Researcher: The target is a putative invertase inhibitor from Telopea speciosissima.

Target sequence: MELIIENATKIGSRIKELWTDKKYGRDAKHVLQVCDEVYSNAVVDTIQAIDEFKSKDYFVASTLVDSVQTDATTCEDEFEEAGLKSPLTIEDNYFYQLTSIAITITEIVL

Starting minibinder sequence: QELAEILLEAFENIESPEELIKLRQALMKFLRNKNPELYERFKKRFGKGPGASDDDDEDVFVITPEMLKELLNS

Folding the sequences together gives this model.
């Protein structure tokens, strides 16, 4: 679970680097702002999911990680909707796999 | 259960992308044997990564070593 937080934080830092890159126009920067918001929310939700795992509330923890995964796909969806090439496709894919592992584990214990 | 704690500890102790791939493969093999219906749901949900092959019956999403190197070098 902490690995998910570490990766969401690293993606947030990369978004901030891309934000300052002058090759990205206003449309790309708006999508990057959405991406930053969803990964910030993902960190918060993952912290809560860890707490729920510790309390053995596995159903609630699974729901939170599922929500975290949905937040991660929003970034790629926003780039696609804007008709822009995503600079975060590899990072978003890796984060998706991390959350999928966490979801699989929570479903095994239910 | 004790299996769940072992799996969570392994997940939290992942130090490299290669370990992540191995853990995911092991989890999907376990799930295919234990709960085939849930396995099919997660296979669909994961989708197939760039390294996936239709000839592989494992049906496990795999990050390629090249994708992992790009992530680490970016």
């Amino acid at each position: 679970m902490e690995l998910i937080i570490e990766n969401a934080t690293k993606i947030g830092s990369r978004i901030k680097e891309l934000w300052t890159d002058k090759k990205y126009g206003r449309d790309a920067k708006h999508v990057l702002q959405v991406c930053d918001e969803v990964y910030s929310n993902a960190v918060v939700d993952t912290i809560q999911a860890i707490d729920e795992f510790k309390s053995k509330d596995y159903f609630v923890a699974s729901t939170l990680v599922d929500s975290v995964q949905t937040d991660a796909t929003t970034c790629e969806d926003e780039f696609e909707e804007a008709g822009l090439k995503s600079p975060l496709t590899i990072e978003d894919n890796y984060f998706y796999q991390l959350t999928s592992i966490a979801i699989t584990i929570t479903e095994i214990v239910l | 259960q004790e299996l769940a704690e072992i799996l969570l500890e392994a997940f939290e102790n992942i130090e490299s992308p290669e370990e992540l791939i191995k853990l995911r493969q092991a989890l999907m093999k376990f799930l295919r044997n234990k709960n085939p219906e849930l396995y099919e749901r997660f296979k669909k949900r994961f989708g197939k990564g760039p390294g996936a092959s239709d000839d592989d019956d494992e049906d496990v999403f795999v990050i390629t070593p090249e994708m992992l190197k790009e992530l680490l070098n970016s």

Modeller: All structures and outcomes here are computed predictions, with no experimental test behind them.

Researcher: What does T64M do to the starting binder?

Modeller: It leaves predicted binding about the same. Position 64 lies in a binder loop, and with either threonine or methionine the binder cannot be placed reliably on the target, so there are no trustworthy contacts to compare. The starting sequence stays.

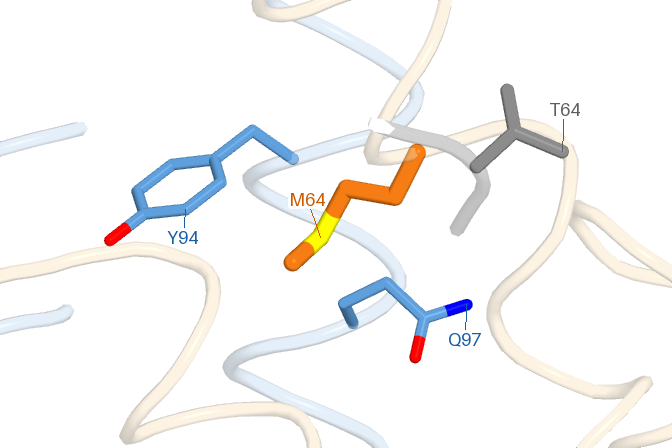
T64M near target Tyr94 and Gln97, with the old binder overlaid on the new pose, the old side chain in gray, the new one in orange and target residues in blue. These views use one predicted model apiece and draw its polar contacts as dashes; a bond that most other predictions lack is treated as absent in the text.

Researcher: And S74A, at the binder's C-terminus?

Modeller: This design performs much like the start in silico. Alanine removes a hydroxyl from the terminal loop residue, but the docking is uncertain before and after. The substitution is not kept.

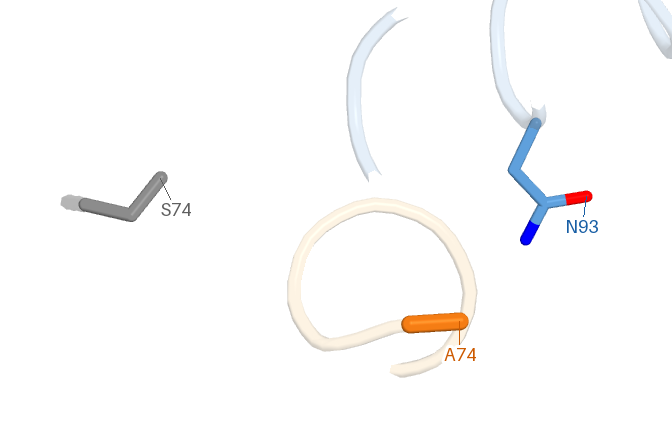
S74A near target Asn93, with the old binder overlaid on the new pose.

Researcher: What about L8A, in the first helix?

Modeller: The modelled interaction is essentially unchanged. Binder Leu8 has no dependable placement against the target, and the smaller alanine only grazes target Ile105. That marginal contact brings no evident benefit, so leucine stays.

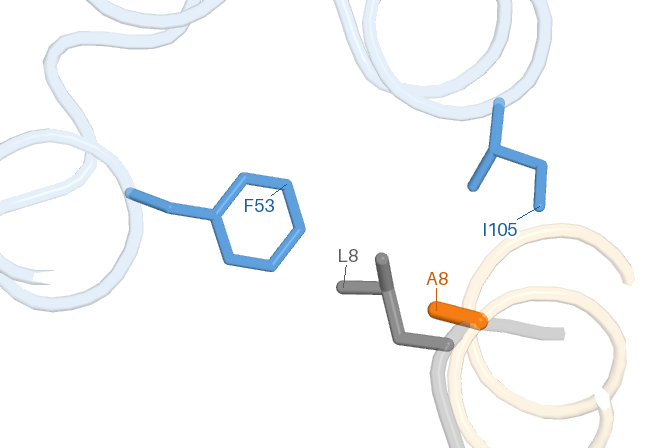
L8A with target Phe53 and Ile105.

Researcher: How does I14Y fare?

Modeller: It underperforms the start in silico and is dropped. Tyrosine puts a larger, partly polar ring in the loop after the binder's first helix. Neither version has a reliable pose, so contacts cannot explain the decline.

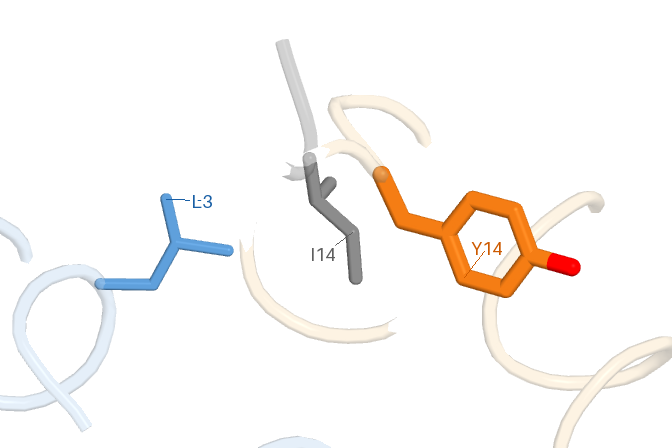
I14Y with target Leu3.

Researcher: What happens with F46L, in the third helix?

Modeller: This is a better predicted binder and becomes the best design so far. With phenylalanine the docking is unresolved, while with leucine this position lightly brushes target Tyr96, Gln97 and Ser100. Such faint contacts hardly account for the gain. The smaller side chain may let the helix settle against the target, but that is an inference.

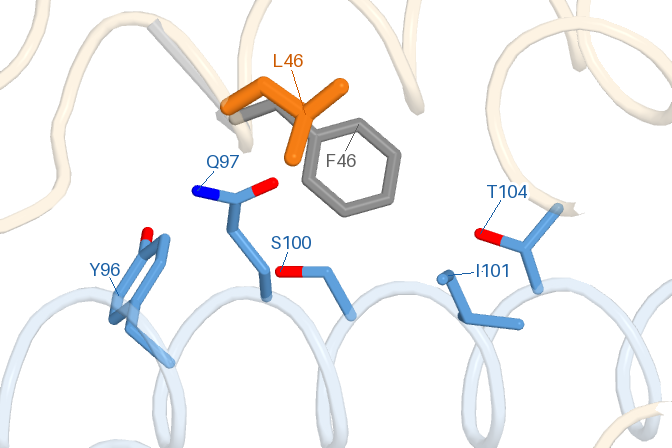
F46L with target Tyr96, Gln97, Ser100, Ile101 and Thr104.

Researcher: On that background, what do A4V and L8M do together?

Modeller: The modelled interaction gets stronger, and both are carried forward. They sit one turn apart on the binder's first helix. Ala4 only skims target Ile105 and Val109, whereas valine packs against target Phe53, Tyr58, Ile108 and Val109. Binder Leu8 rests on target Phe53 in this background, and the longer, flexible methionine keeps that contact while reaching target Met1 and Ile105.

Elsewhere, binder Glu5 gains a salt bridge to target Lys56, and binder Arg24 packs against target Ile101. Binder Glu12 is no longer close to the like charge of target Glu2, though binder Leu31 loses target Ile108. Fuller coverage of a hydrophobic patch plausibly helps, but neither substitution can be credited alone.

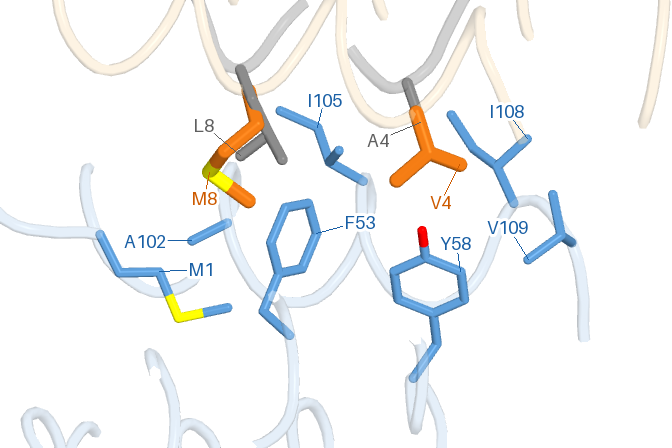
A4V and L8M with target residues including Met1, Phe53, Tyr58, Ile105, Ile108 and Val109.

Researcher: What about I14M combined with L71V?

Modeller: The pair gives a poorer predicted binder than the best design so far, and neither is kept. Binder position 14 contacts target Leu3 as either isoleucine or methionine. In the fourth helix, binder Leu71 lies against target Tyr94, but the shorter valine has no consistent partner.

Binder Val4 and Met8 pick up target Ile105 and Ala102, respectively, while binder Glu12 comes close to target Glu2 again. Lost packing and charge repulsion could outweigh those additions, although the effects of the two substitutions cannot be separated.

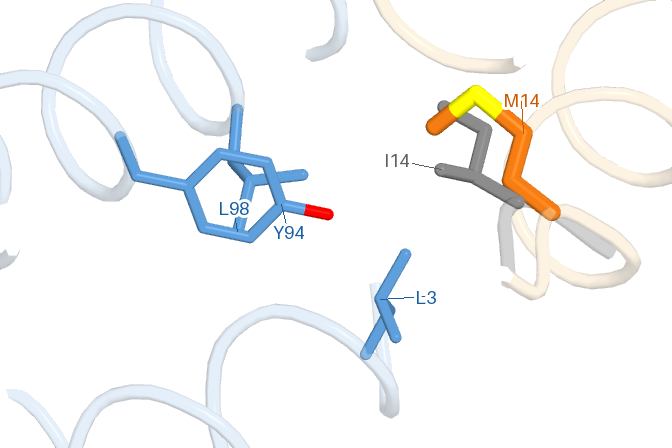
I14M with target Leu3, Tyr94 and Leu98.

Researcher: How does F42L, in the third helix, compare?

Modeller: It underperforms in silico, so binder Phe42 stays. Both side chains lie against target Ser100, Ile101 and Thr104, but the broad ring probably fills that space more completely. The surroundings also shift: target Ile101 loses binder Leu20 and gains binder Leu27, and binder Glu12 approaches target Glu2. Keeping the same partners does not guarantee the same fit.

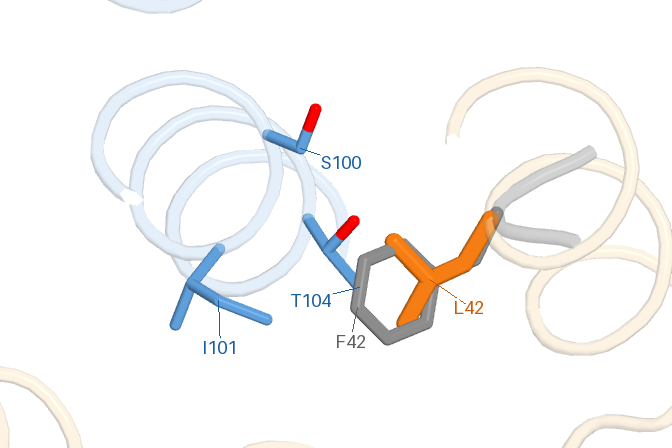
F42L with target Ser100, Ile101 and Thr104.

Researcher: And Q1S, at the binder's N-terminus?

Modeller: It outperforms the best design so far in silico and takes its place. Glutamine makes only glancing contact with target Lys56, Tyr58 and Val109, while serine settles against Tyr58. A short side chain may fit this edge of the patch more easily, with less flexibility to lose on binding.

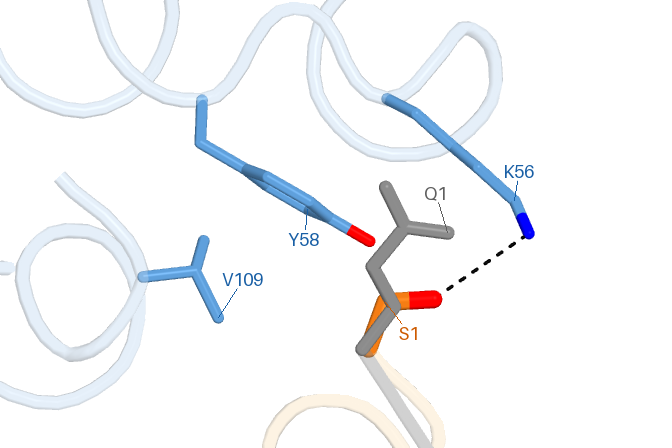
Q1S with target Lys56, Tyr58 and Val109.

Researcher: What does D57V do?

Modeller: Predicted binding stays level, and the substitution is not adopted. It removes a negative charge from an acidic binder loop, but neither aspartate nor valine makes lasting contact with the target. The added hydrophobic surface apparently has nothing there to cover.

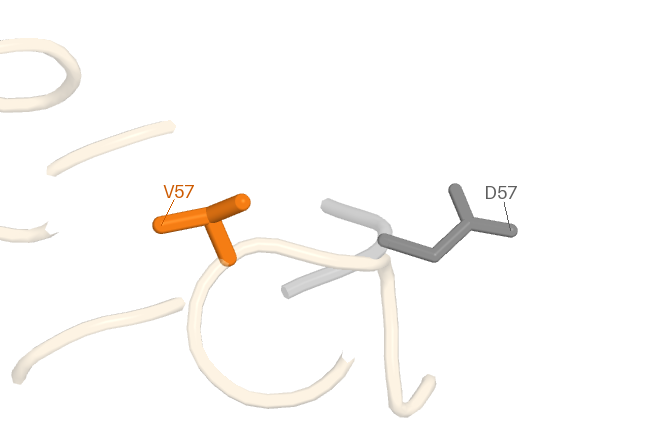
D57V, with the old binder overlaid on the new pose and no target residue near enough to draw.

Researcher: And its neighbor, D56G?

Modeller: That design is on a par with the best design so far in silico, so binder Asp56 stays. Glycine removes a charge and allows more backbone freedom, but this loop position does not engage the target in either form.

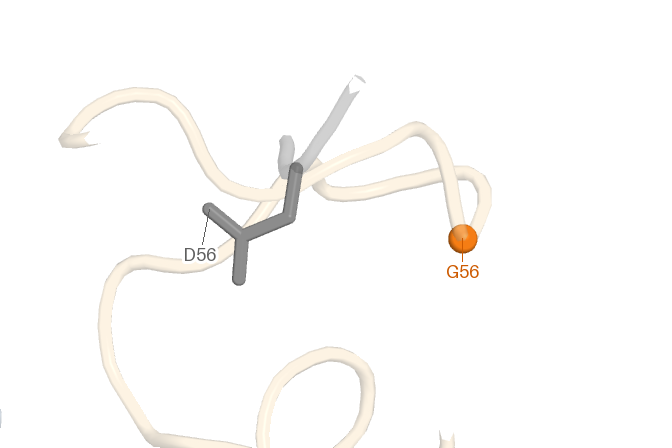
D56G, with the old binder overlaid on the new pose and no target residue within drawing range.

Researcher: What comes of S1N together with I14V?

Modeller: The modelled interaction gets weaker, and both are discarded. Binder Ser1 packs against target Tyr58, whereas asparagine merely brushes target Tyr58 and Val109. At binder position 14, valine still contacts target Leu3 despite being smaller than isoleucine, and binder Met8 gains target Ala102. The looser terminal contact resembles that of glutamine and fits a preference for serine, but the change at position 14 may also contribute.

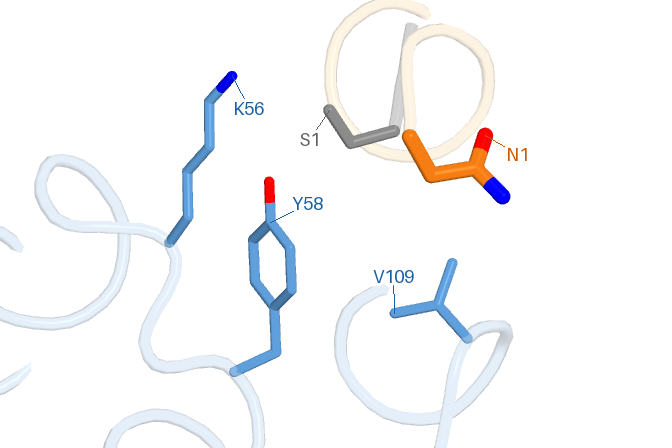
S1N with target Lys56, Tyr58 and Val109.

Researcher: How does F11S, in the first helix, turn out?

Modeller: It is a far poorer predicted binder and is rejected. Binder Phe11 sits among target Leu3, Ile4, Leu98, Ile101 and Ala102, a hydrophobic cluster suited to a large nonpolar ring. Small, polar serine only just reaches target Leu3 and Ile105.

Along the same helix, binder Val4 loses target Phe53 and Tyr58, and the salt bridge from binder Glu5 to target Lys56 disappears. Binder Glu12 also nears target Glu2. New packing of binder Leu27 on target Ile101 and binder Phe30 on target Ile108 does not compensate. This suggests that Phe11 anchors the whole helix.

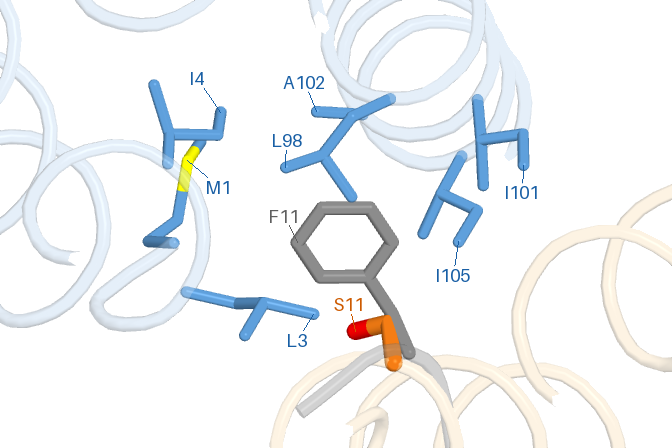
F11S with target residues including Leu3, Ile4, Leu98, Ile101, Ala102 and Ile105.

Researcher: What about A26K, in the second helix?

Modeller: There is no appreciable change in the modelled interaction. Neither alanine nor the long, positively charged lysine finds a steady target partner, which probably explains the tolerance. Binder Ala26 is retained.

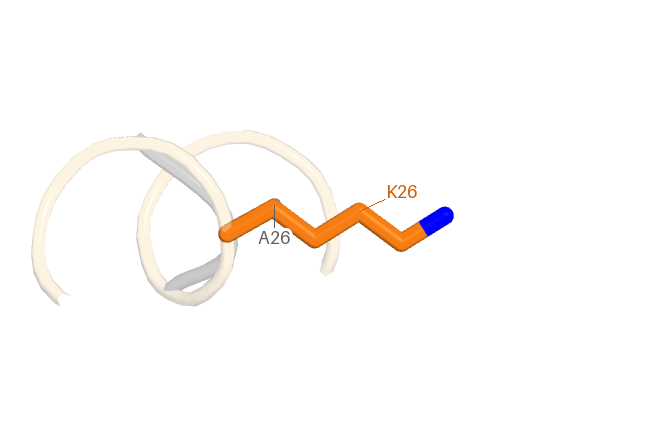
A26K, with no target residue close enough to show.

Researcher: And L23F, in the same helix?

Modeller: It roughly matches the best design so far in silico and is not carried forward. Binder Leu23 grazes target Ile101, while phenylalanine packs against target Ile101 and Ile105. Binder Val4 and Met8 also gain target Ile105 and Ala102, respectively, but binder Leu27 loses target Thr104. The larger ring may redistribute the packing without improving the overall fit.

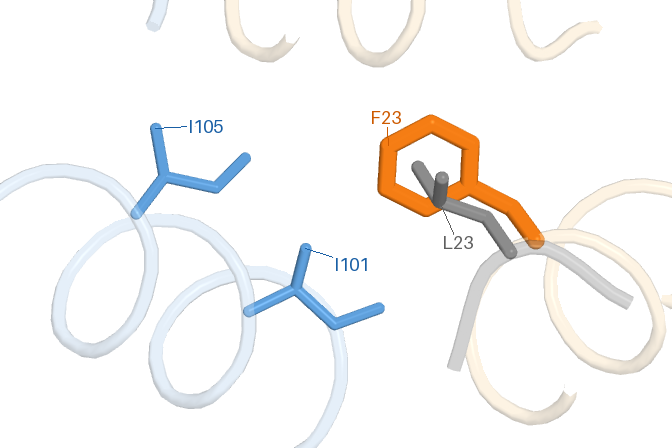
L23F with target Ile101 and Ile105.

Researcher: What does R45F do in the third helix?

Modeller: The modelled interaction gets much weaker, so arginine stays. Binder Arg45 forms a salt bridge with target Asp66, a hydrogen bond to target Gln69 and a backbone hydrogen bond with target Tyr96. It also packs along target Gln69, Tyr96, Ser100 and Ile103.

Phenylalanine keeps the packing on target Gln69, Ser100 and Ile103 but none of those polar interactions, and binder Pro50 loses its backbone hydrogen bond to target Asn93. This site appears to need arginine's combination of reach, charge and hydrogen bonding, which a nonpolar ring cannot supply.

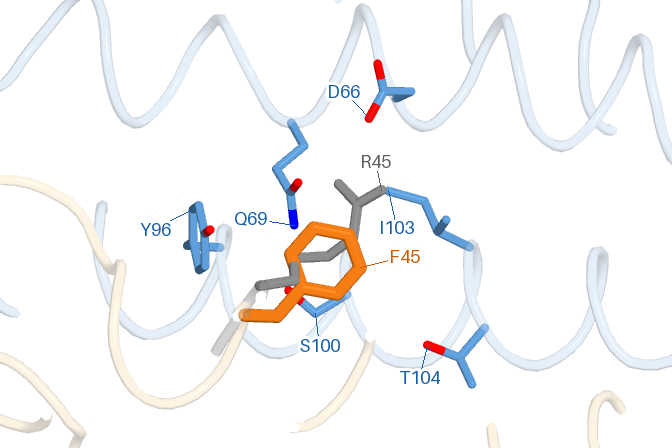
R45F with target Asp66, Gln69, Tyr96, Ser100, Ile103 and Thr104.

Researcher: Which design is best overall?

Modeller: The one carrying Q1S, A4V, L8M and F46L. It is a far better predicted binder than the start, and its interface is modelled with confidence.

Final sequence: SELVEILMEAFENIESPEELIKLRQALMKFLRNKNPELYERFKKRLGKGPGASDDDDEDVFVITPEMLKELLNS

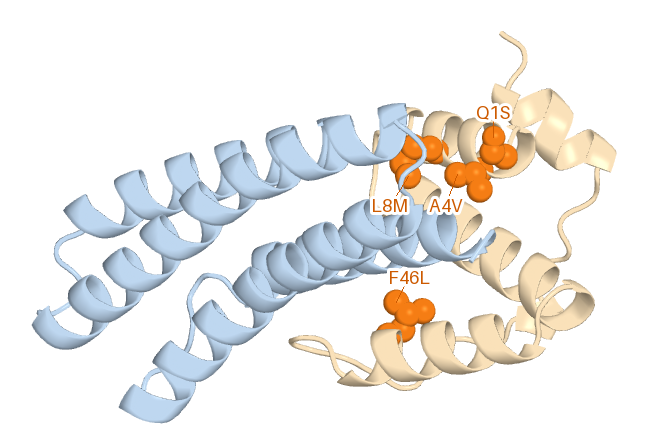
The whole final complex, with the target in pale blue, the binder in pale orange and the side chains that differ from the start as orange spheres.

Researcher: What does this target want from a binder?

Modeller: The predictions favor hydrophobic packing flanked by matched charges. On the binder's first helix, that means a large nonpolar ring at position 11 for the cluster around target Leu3, Leu98 and Ile101. Binder Val4 and Met8, favored as a pair, cover the patch around target Phe53, and a small serine at position 1 suits target Tyr58. Binder Leu20, in the second helix, extends the packing to target Tyr94.

On the binder's third helix, the predictions favor phenylalanine over leucine at position 42, the reverse at 46, and arginine at 45 facing target Asp66 and Gln69. Salt bridges also join binder Glu5 to target Lys56 and binder Arg41 to target Glu107, although no substitution probes them directly.

The predictions argue most strongly against making binder position 11 small and polar or position 45 nonpolar. They also give no reason to replace binder Ile14, though only tyrosine appears there as a lone change. Close approach of binder Glu12 to target Glu2 accompanies several poorer predicted binders and is probably worth avoiding. Changes at binder positions 26, 56 and 57, which lack steady target contact, are expected to matter little.